User: The target is the type VI secretion system protein ImpM from Burkholderiales, possibly a single domain of it.

Target sequence: MSGLEDWLSPPAGGPGGGAGPAWFGKLPALGDFAHRRGSDQFNAMLDAWLQRALPASRARLQDGWAQAYASAPLWSFAFFPGVCGEEAYAGVLMSSVDRVGRYFPLTVYTEVPYTRALLRELQRPGDGWYHYVHQALPQVLNTQFTHEQFEALLAGAPPPPGDADALDLGVQVDWSAVFQQALPLVLPSVGSAVDTLGLDLMAHYLRGATLWWAPMPGGVTVMRAFKGLPAPESYTEMLNVVV

Starting minibinder: DDEAEEYAEEIVSLIEQMDENWNSGNLTGFFSAAGKLSELLEEIKERADDDDDDDDFLRELLRLLTRDFRRRRRRR

The two are predicted to dock like this:
């Protein structure tokens, strides 16, 4: 079908080759891996991780694997600078499958150019980007849902975190110098002081880390954090969450 | 004077709690301390917006933060 080839060869022009967040992985409407609007570097990193994590999880869970994989929650994530280049990423990972029944997650993600904006979103979650993608992503698993409908749904996503009031053109704090050399903080305003002490300090600690969270029954949210991407053993635990 | 000191001591204490919890892998504690710090900083901002001499208060607070970080790091 020429439609599949169109998806695998995104059109020239336009920001990111279309509208909406990037995605990579498998979905039931397609017969093999597919991707749109993403970076080759991010997709290669994610693929390399899952190619190790999926076999390890199958080996650990054995006969229980398919049920755990199918029942796994959607995992929202935040990847901070240092994980994949210097950009931050917001995303959601869902257990998925292709048209011929081969298992591989579908990941929807977007680059967030501003770590402080991502942190604000995490502190004050609402009806924004993460919520929209959480509502959208499971619809792909309906056998009647087409890849054109998936793309149309993604095109409706609200702006990613941080773009609206966005640029912190201000001071980057060298926290190592503050802690080790007692250098003074030089801040342009009261508002900048609040943001700098709170958000930039947290961004300092989270450099190179990934945060993952999933809502669970009873209103509890499970959160995991890792230096880099989760080890294969940790991915296995993310399939079979114990509250 | 005493008020800036109290804020500085609490801010330094919360940052130290963040550092300790992060290094020990206690993510719940890390984010709890970070949330308390964020609330405290918003309180400072609201107070500063109500007073025309806010710059003097903030300069004293920043000076005290630098001093208190050196004291606590050296006593480690």
């Amino acid at each position: 079908m020429s439609g599949l080839e169109d998806w695998l060869s995104p059109p020239a022009g336009g920001p990111g080759g279309g509208a909406g967040p990037a995605w990579f992985g498998k979905l039931p409407a397609l017969g093999d891996f597919a991707h749109r609007r993403g970076s080759d570097q991010f997709n290669a990193m994610l693929d390399a991780w899952l190619q190790r994590a999926l076999p390890a999880s199958r080996a650990r869970l054995q006969d229980g694997w398919a049920q755990a994989y199918a029942s796994a929650p959607l995992w929202s994530f935040a990847f901070f600078p240092g994980v994949c280049g210097e950009e931050a990423y917001a995303g959601v990972l869902m257990s998925s499958v292709d048209r011929v029944g081969r298992y591989f997650p579908l990941t929807v993600y977007t680059e967030v150019p501003y770590t402080r904006a991502l942190l604000r979103e995490l502190q004050r979650p609402g009806d924004g980007w993460y919520h929209y993608v959480h509502q959208a992503l499971p619809q792909v698993l309906n056998t009647q849902f087409t890849h054109e409908q998936f793309e149309a749904l993604l095109a409706g996503a609200p702006p990613p975190p941080g773009d609206a009031d966005a640029l912190d053109l201000g001071v980057q704090v060298d926290w190592s110098a503050v802690f080790q050399q007692a250098l003074p903080l030089v801040l342009p305003s009261v508002g900048s002081a609040v943001d700098t002490l709170g958000l930039d300090l947290m961004a300092h600690y989270l450099r190179g880390a990934t945060l993952w969270w999933a809502p669970m029954p009873g209103g509890v949210t499970v959160m995991r954090a890792f230096k880099g991407l989760p080890a294969p053993e940790s991915y296995t635990e993310m399939l079979n969450v114990v509250v | 004077d005493d008020e800036a000191e109290e804020y500085a001591e609490e801010i330094v204490s919360l940052i130290e709690q963040m550092d300790e919890n992060w290094n020990s892998g206690n993510l719940t504690g890390f984010f709890s301390a970070a949330g308390k710090l964020s609330e405290l900083l918003e309180e400072i901002k609201e107070r500063a917006d109500d007073d025309d001499d806010d710059d003097d208060f903030l300069r004293e607070l920043l000076r005290l933060l630098t001093r208190d970080f050196r004291r606590r790091r050296r006593r480690r």

Where do they meet?

Expert: The binder's three helices cover a largely helical, hydrophobic site. Helix 1 meets target Phe179, Leu201, Tyr205 and Leu206. Helix 2 runs from target strand residues Leu211 and Ala225 past Met202 to Val190, while helix 3 reaches Val190, Ala182 and Phe179. These structures and all the changes in binding are computational predictions, not measurements.

User: With the starting design as the incumbent, what does the substitution M18F do?

Expert: Binder Met18, in helix 1, rests against target Leu201 and Tyr205. Phenylalanine is predicted to impair binding. The variant cannot be placed reliably, but a rigid ring may fit this space less well than flexible methionine.

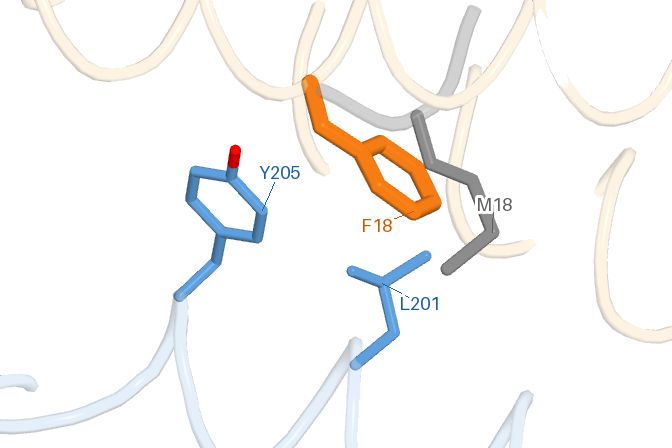
M18F beside target Leu201 and Tyr205, with the old side chain gray, the new one orange and target residues blue. In every panel, a dashed line is a polar contact in that particular model; the text follows the consensus of the predictions, so the two can differ.

User: What about W22Y/L41P?

Expert: Binder Trp22 contacts target Tyr205 and Leu206, and Leu41 in helix 2 contacts target Leu197. The pair is predicted to impair binding, and its contacts are uncertain. Proline could disrupt the helix and tyrosine offers less ring surface, so either may contribute.

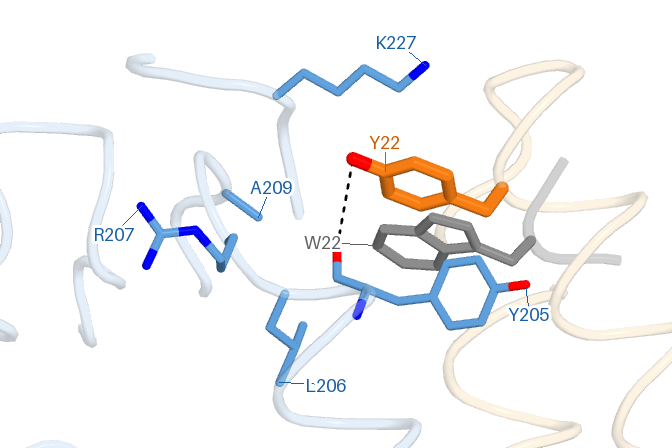
W22Y with target Tyr205, Leu206 and Ala209.

User: And D19L/W22L?

Expert: On binder helix 1, Asp19 hydrogen-bonds to target Tyr205, which Trp22 also touches. This trial is predicted to impair binding severely. No dependable arrangement emerges, though leucine can supply neither the side-chain hydrogen bond nor the broad aromatic face.

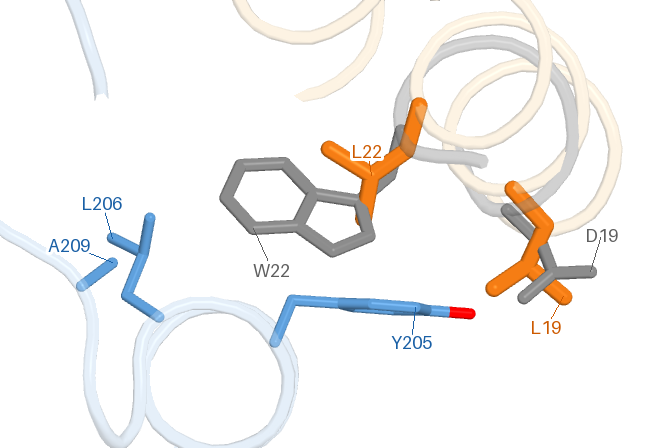
D19L/W22L overlaid on the incumbent's pose, near target Tyr205, Leu206 and Ala209.

User: How does L62I/R73L fare in helix 3?

Expert: Binder Leu62 grazes target Leu185 and Leu187, while Arg73 lies against target Phe179. The prediction is impaired binding, with no trustworthy placement. Isoleucine's branching near the backbone may suit the helix less well, or leucine may lack arginine's reach.

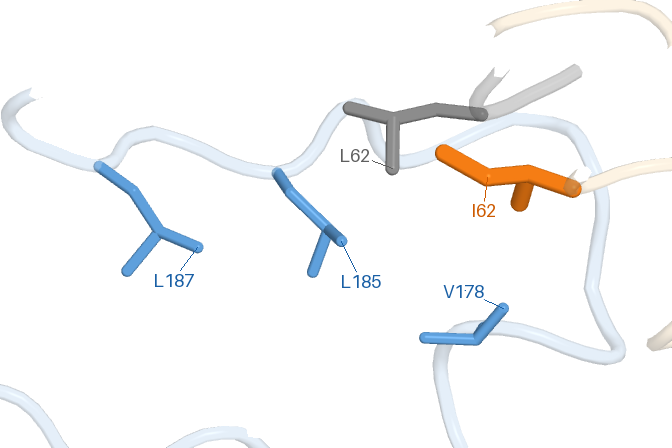
L62I near target Val178, Leu185 and Leu187.

User: What happens with W22F/F69M?

Expert: Binder Trp22 sits against target Tyr205 and Leu206, and Phe69 in helix 3 against target Phe179. Together the substitutions are predicted to impair binding. The new interface is unresolved. Both reduce aromatic surface, but this trial cannot separate their effects.

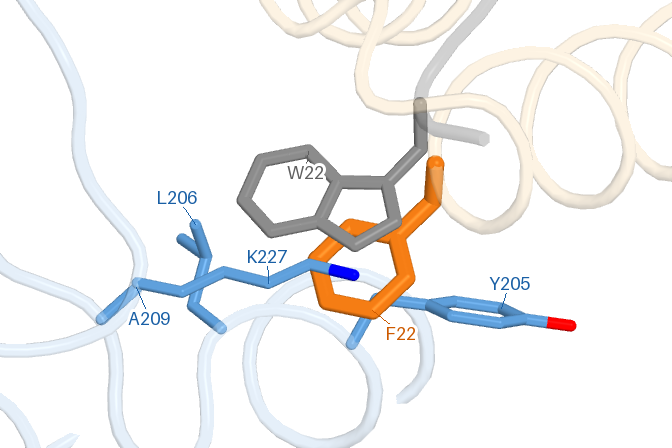
W22F beside target Tyr205, Leu206 and Ala209.

User: And L27V/S38A in helix 2?

Expert: Binder Leu27 meets target Ala225, and Ser38 lightly brushes target Gln123. This combination is predicted to impair binding. Without reliable contacts the cause is speculative: valine favors helices less than leucine does, and alanine removes a potential hydrogen-bonding group.

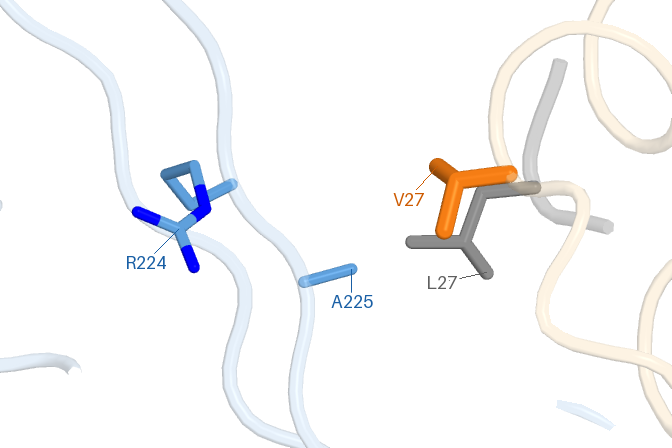
L27V next to target Arg224 and Ala225.

User: What does F30W do?

Expert: Binder Phe30, in helix 2, nestles against target Met202 and Tyr205. Tryptophan is predicted to impair binding greatly. The variant has no convincing placement, and the size of the effect suggests there is little room for a larger ring.

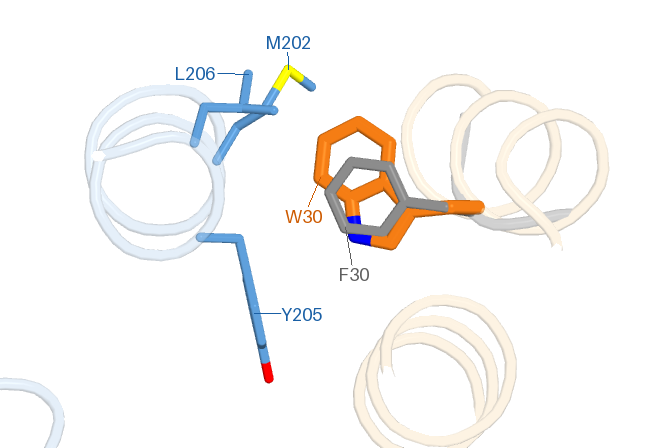
F30W superimposed on the incumbent's pose, with target Met202, Tyr205 and Leu206.

User: How about L37R/L58I?

Expert: Binder Leu37 in helix 2 skims target Leu197 and Leu201, while Leu58 in helix 3 contacts target Val190. A large impairment of binding is predicted, and the geometry is uncertain. Putting a charge beside two leucines is plausibly costly, although the isoleucine could also matter.

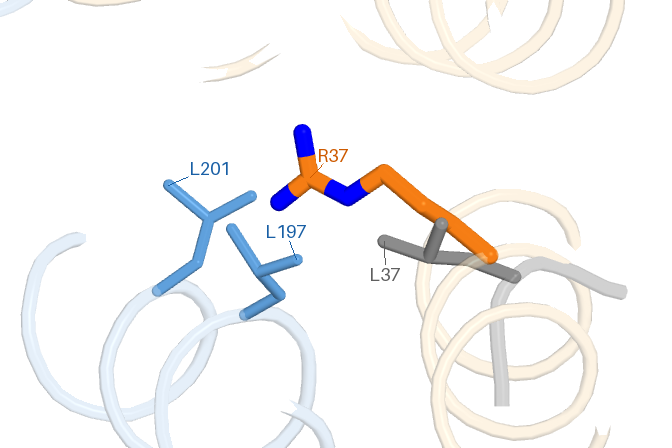
L37R laid onto the incumbent's pose, near target Leu197 and Leu201.

User: What comes of W22I/L27M?

Expert: Binder Trp22 touches target Tyr205 and Leu206, and Leu27 touches target Ala225. These substitutions are predicted to impair binding sharply, leaving no credible arrangement. Tyrosine, leucine, phenylalanine and isoleucine at position 22 all appear in poorer designs, the nonaromatic ones faring worse. That suggests a broad ring matters, though each comes with a second substitution.

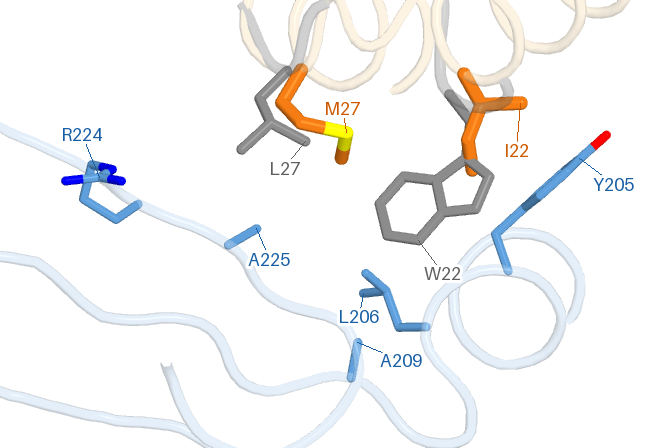
W22I/L27M overlaid on the incumbent's pose, with target Tyr205, Leu206, Arg224 and Ala225.

User: And D19S/L27A?

Expert: Binder Asp19 lies against target Tyr205 and hydrogen-bonds to it, while Leu27 rests on target Ala225. The pair is predicted to improve binding and becomes the incumbent.

Ser19 only grazes Tyr205, but Ala27 meets target Met223, Arg224 and Ala225. Binder Trp22 gains contact with target Ala225, Phe31 reaches target Met202, and Ser38 hydrogen-bonds to target Gln123. Smaller side chains may let the binder settle closer, though neither substitution is isolated.

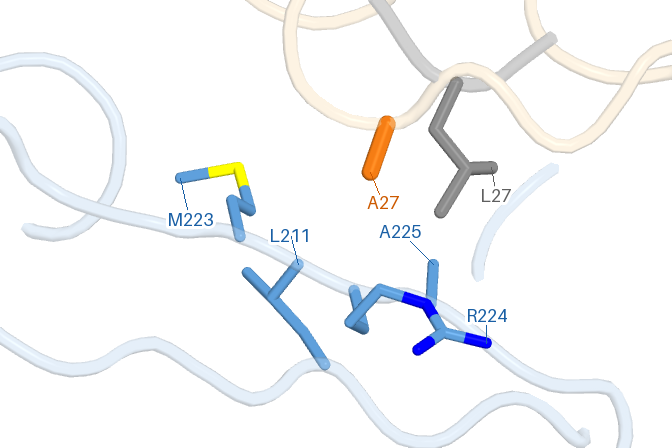
L27A beside target Leu211, Met223, Arg224 and Ala225.

User: What does S38N/L61F do on that background?

Expert: Binder Ser38 has its hydrogen bond to target Gln123, whereas Leu61 in helix 3 has no consistent target partner. Predicted binding is essentially unchanged, so the incumbent stays. Asn38 merely brushes target Gln123 and Leu199, and Phe61 finds no lasting contact, so neither appears to add useful packing.

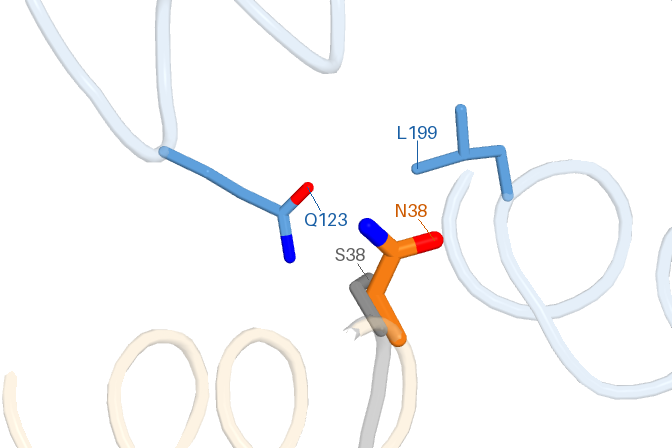
S38N with target Gln123 and Leu199.

User: What about L41Y/R73Q?

Expert: In the incumbent, binder Leu41 contacts target Val194 and Leu197. Binder Arg73 lies along target Val178, Phe179 and Gln181, hydrogen-bonding to the Val178 backbone. The trial is predicted to impair binding heavily. Its contacts cannot be assigned, but tyrosine may crowd the target helix, and glutamine may fall short of that backbone.

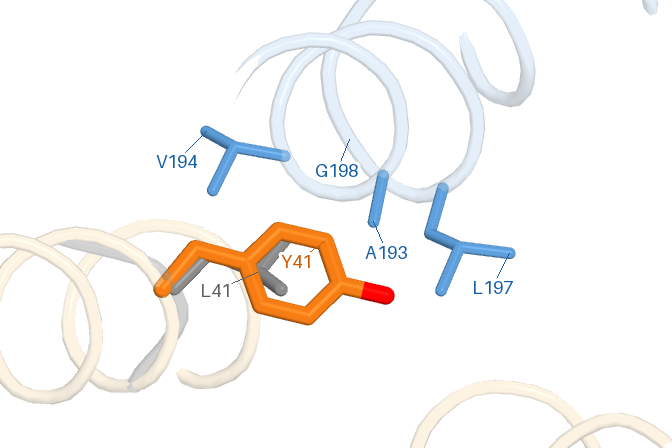
L41Y superimposed on the incumbent's pose, near target Ala193, Val194, Leu197 and Gly198.

User: How does S38N/K45M fare?

Expert: Binder Ser38 hydrogen-bonds to target Gln123, and Lys45, further along helix 2, scarcely reaches target Val190 and Val194. Binding is predicted to improve, and both substitutions join the incumbent.

Asn38 keeps the Gln123 bond, contacts target Gly198 and Leu199, and hydrogen-bonds to the Leu199 backbone. Met45 lies across target Gly191, Val194 and Asp195. Binder Ala34 gains target Met202, Leu37 gains target Gly198, and Glu42 forms a salt bridge with target Arg124, although Leu41 loses target Val194.

Since S38N brings no gain alongside L61F, its value may depend on its partner. Perhaps uncharged methionine seats the helix where asparagine can form both bonds.

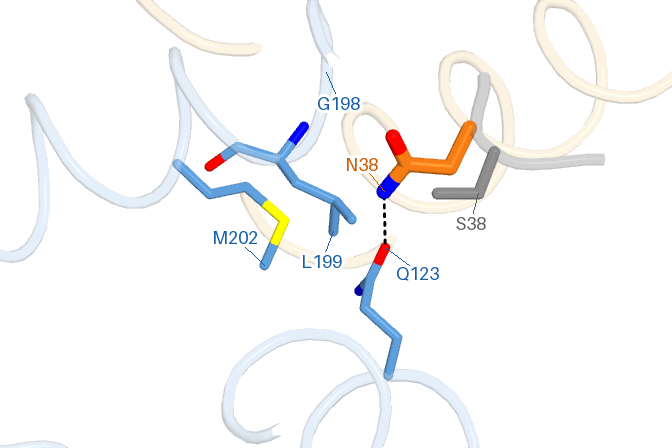
S38N among target Gln123, Gly198, Leu199 and Met202.

User: And L58A/R70V?

Expert: In helix 3, binder Leu58 contacts target Val190 and Val194, while Arg70 touches target Ala182 and hydrogen-bonds to its backbone. The pair is predicted to impair binding and is not carried forward.

Ala58 hardly reaches Val190, and Val70 touches Ala182 without the bond. Binder Leu41, Met45 and Leu62 gain contacts, but Ala34, Leu37 and Asn38 lose packing against target Met202, Gly198 and Leu199, respectively. Shortening these side chains may both loosen helix 3 and shift helix 2.

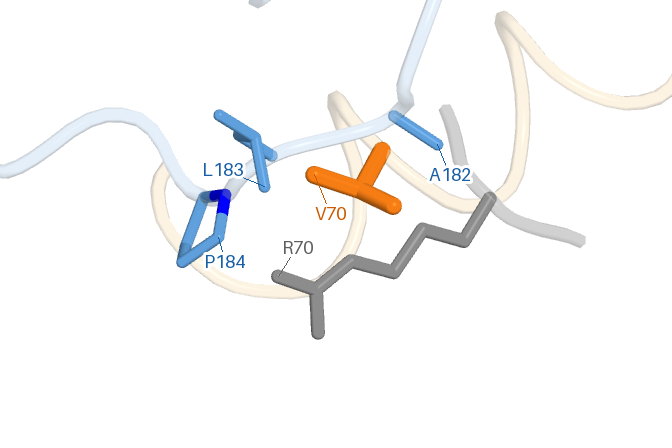
R70V near target Ala182, Leu183 and Pro184.

User: What does F69M do by itself?

Expert: Binder Phe69 rests against target Phe179. Methionine is predicted to improve binding, making this variant the incumbent. Met69 retains the contact, while binder Arg70 now meets target Phe179 and Gln181 and hydrogen-bonds to the Val178 backbone. A flexible side chain may make room for its neighbor. The W22F/F69M result could therefore reflect the loss of Trp22, though the backgrounds also differ.

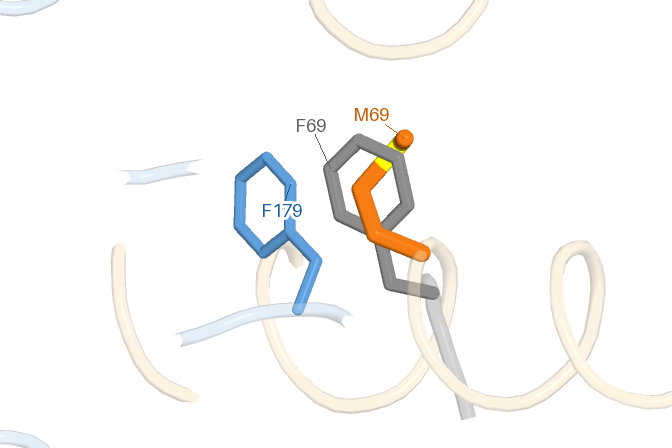
F69M beside target Phe179.

User: Which design is best overall?

Expert: It is the incumbent, carrying D19S/L27A/S38N/K45M/F69M. Together these are predicted to improve binding greatly over the start, and the interface is modelled with confidence.

Final sequence: DDEAEEYAEEIVSLIEQMSENWNSGNATGFFSAAGKLNELLEEIMERADDDDDDDDFLRELLRLLTRDMRRRRRRR

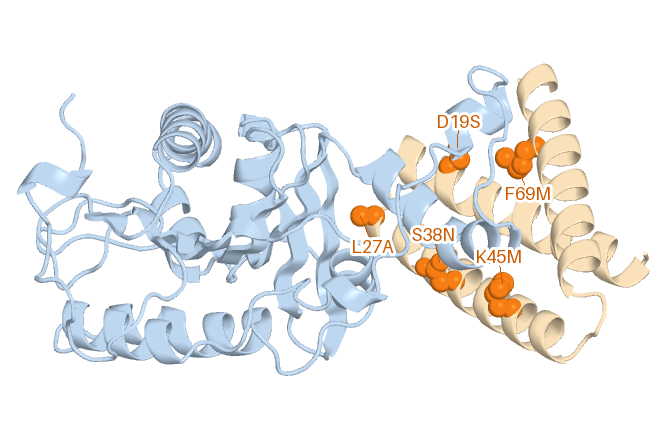
The final complex, with the target pale blue, the binder pale orange and side chains that differ from the start as orange spheres.

User: What does this target want from a binder?

Expert: The predictions favor a hydrophobic cluster of binder Met18, Trp22, Phe30 and Phe31 around target Met202, Tyr205 and Leu206. Small residues at binder positions 19 and 27 are favored as a pair, with Ala27 against the target strand.

Along helix 2, they favor Asn38, bonding to target Gln123 and the Leu199 backbone, together with nonpolar Met45 over target Val194. Binder leucines 37, 41 and 58 cover the target stretch from Val190 to Gly198. Around target Phe179, they favor flexible Met69 beside the long arginines at 70 and 73.

The clearest things to avoid are phenylalanine at binder position 18 and tryptophan at 30. Paired substitutions also argue, less directly, against replacing Trp22, placing arginine at 37 or proline or tyrosine at 41, and shortening the side chains at 58, 70 or 73.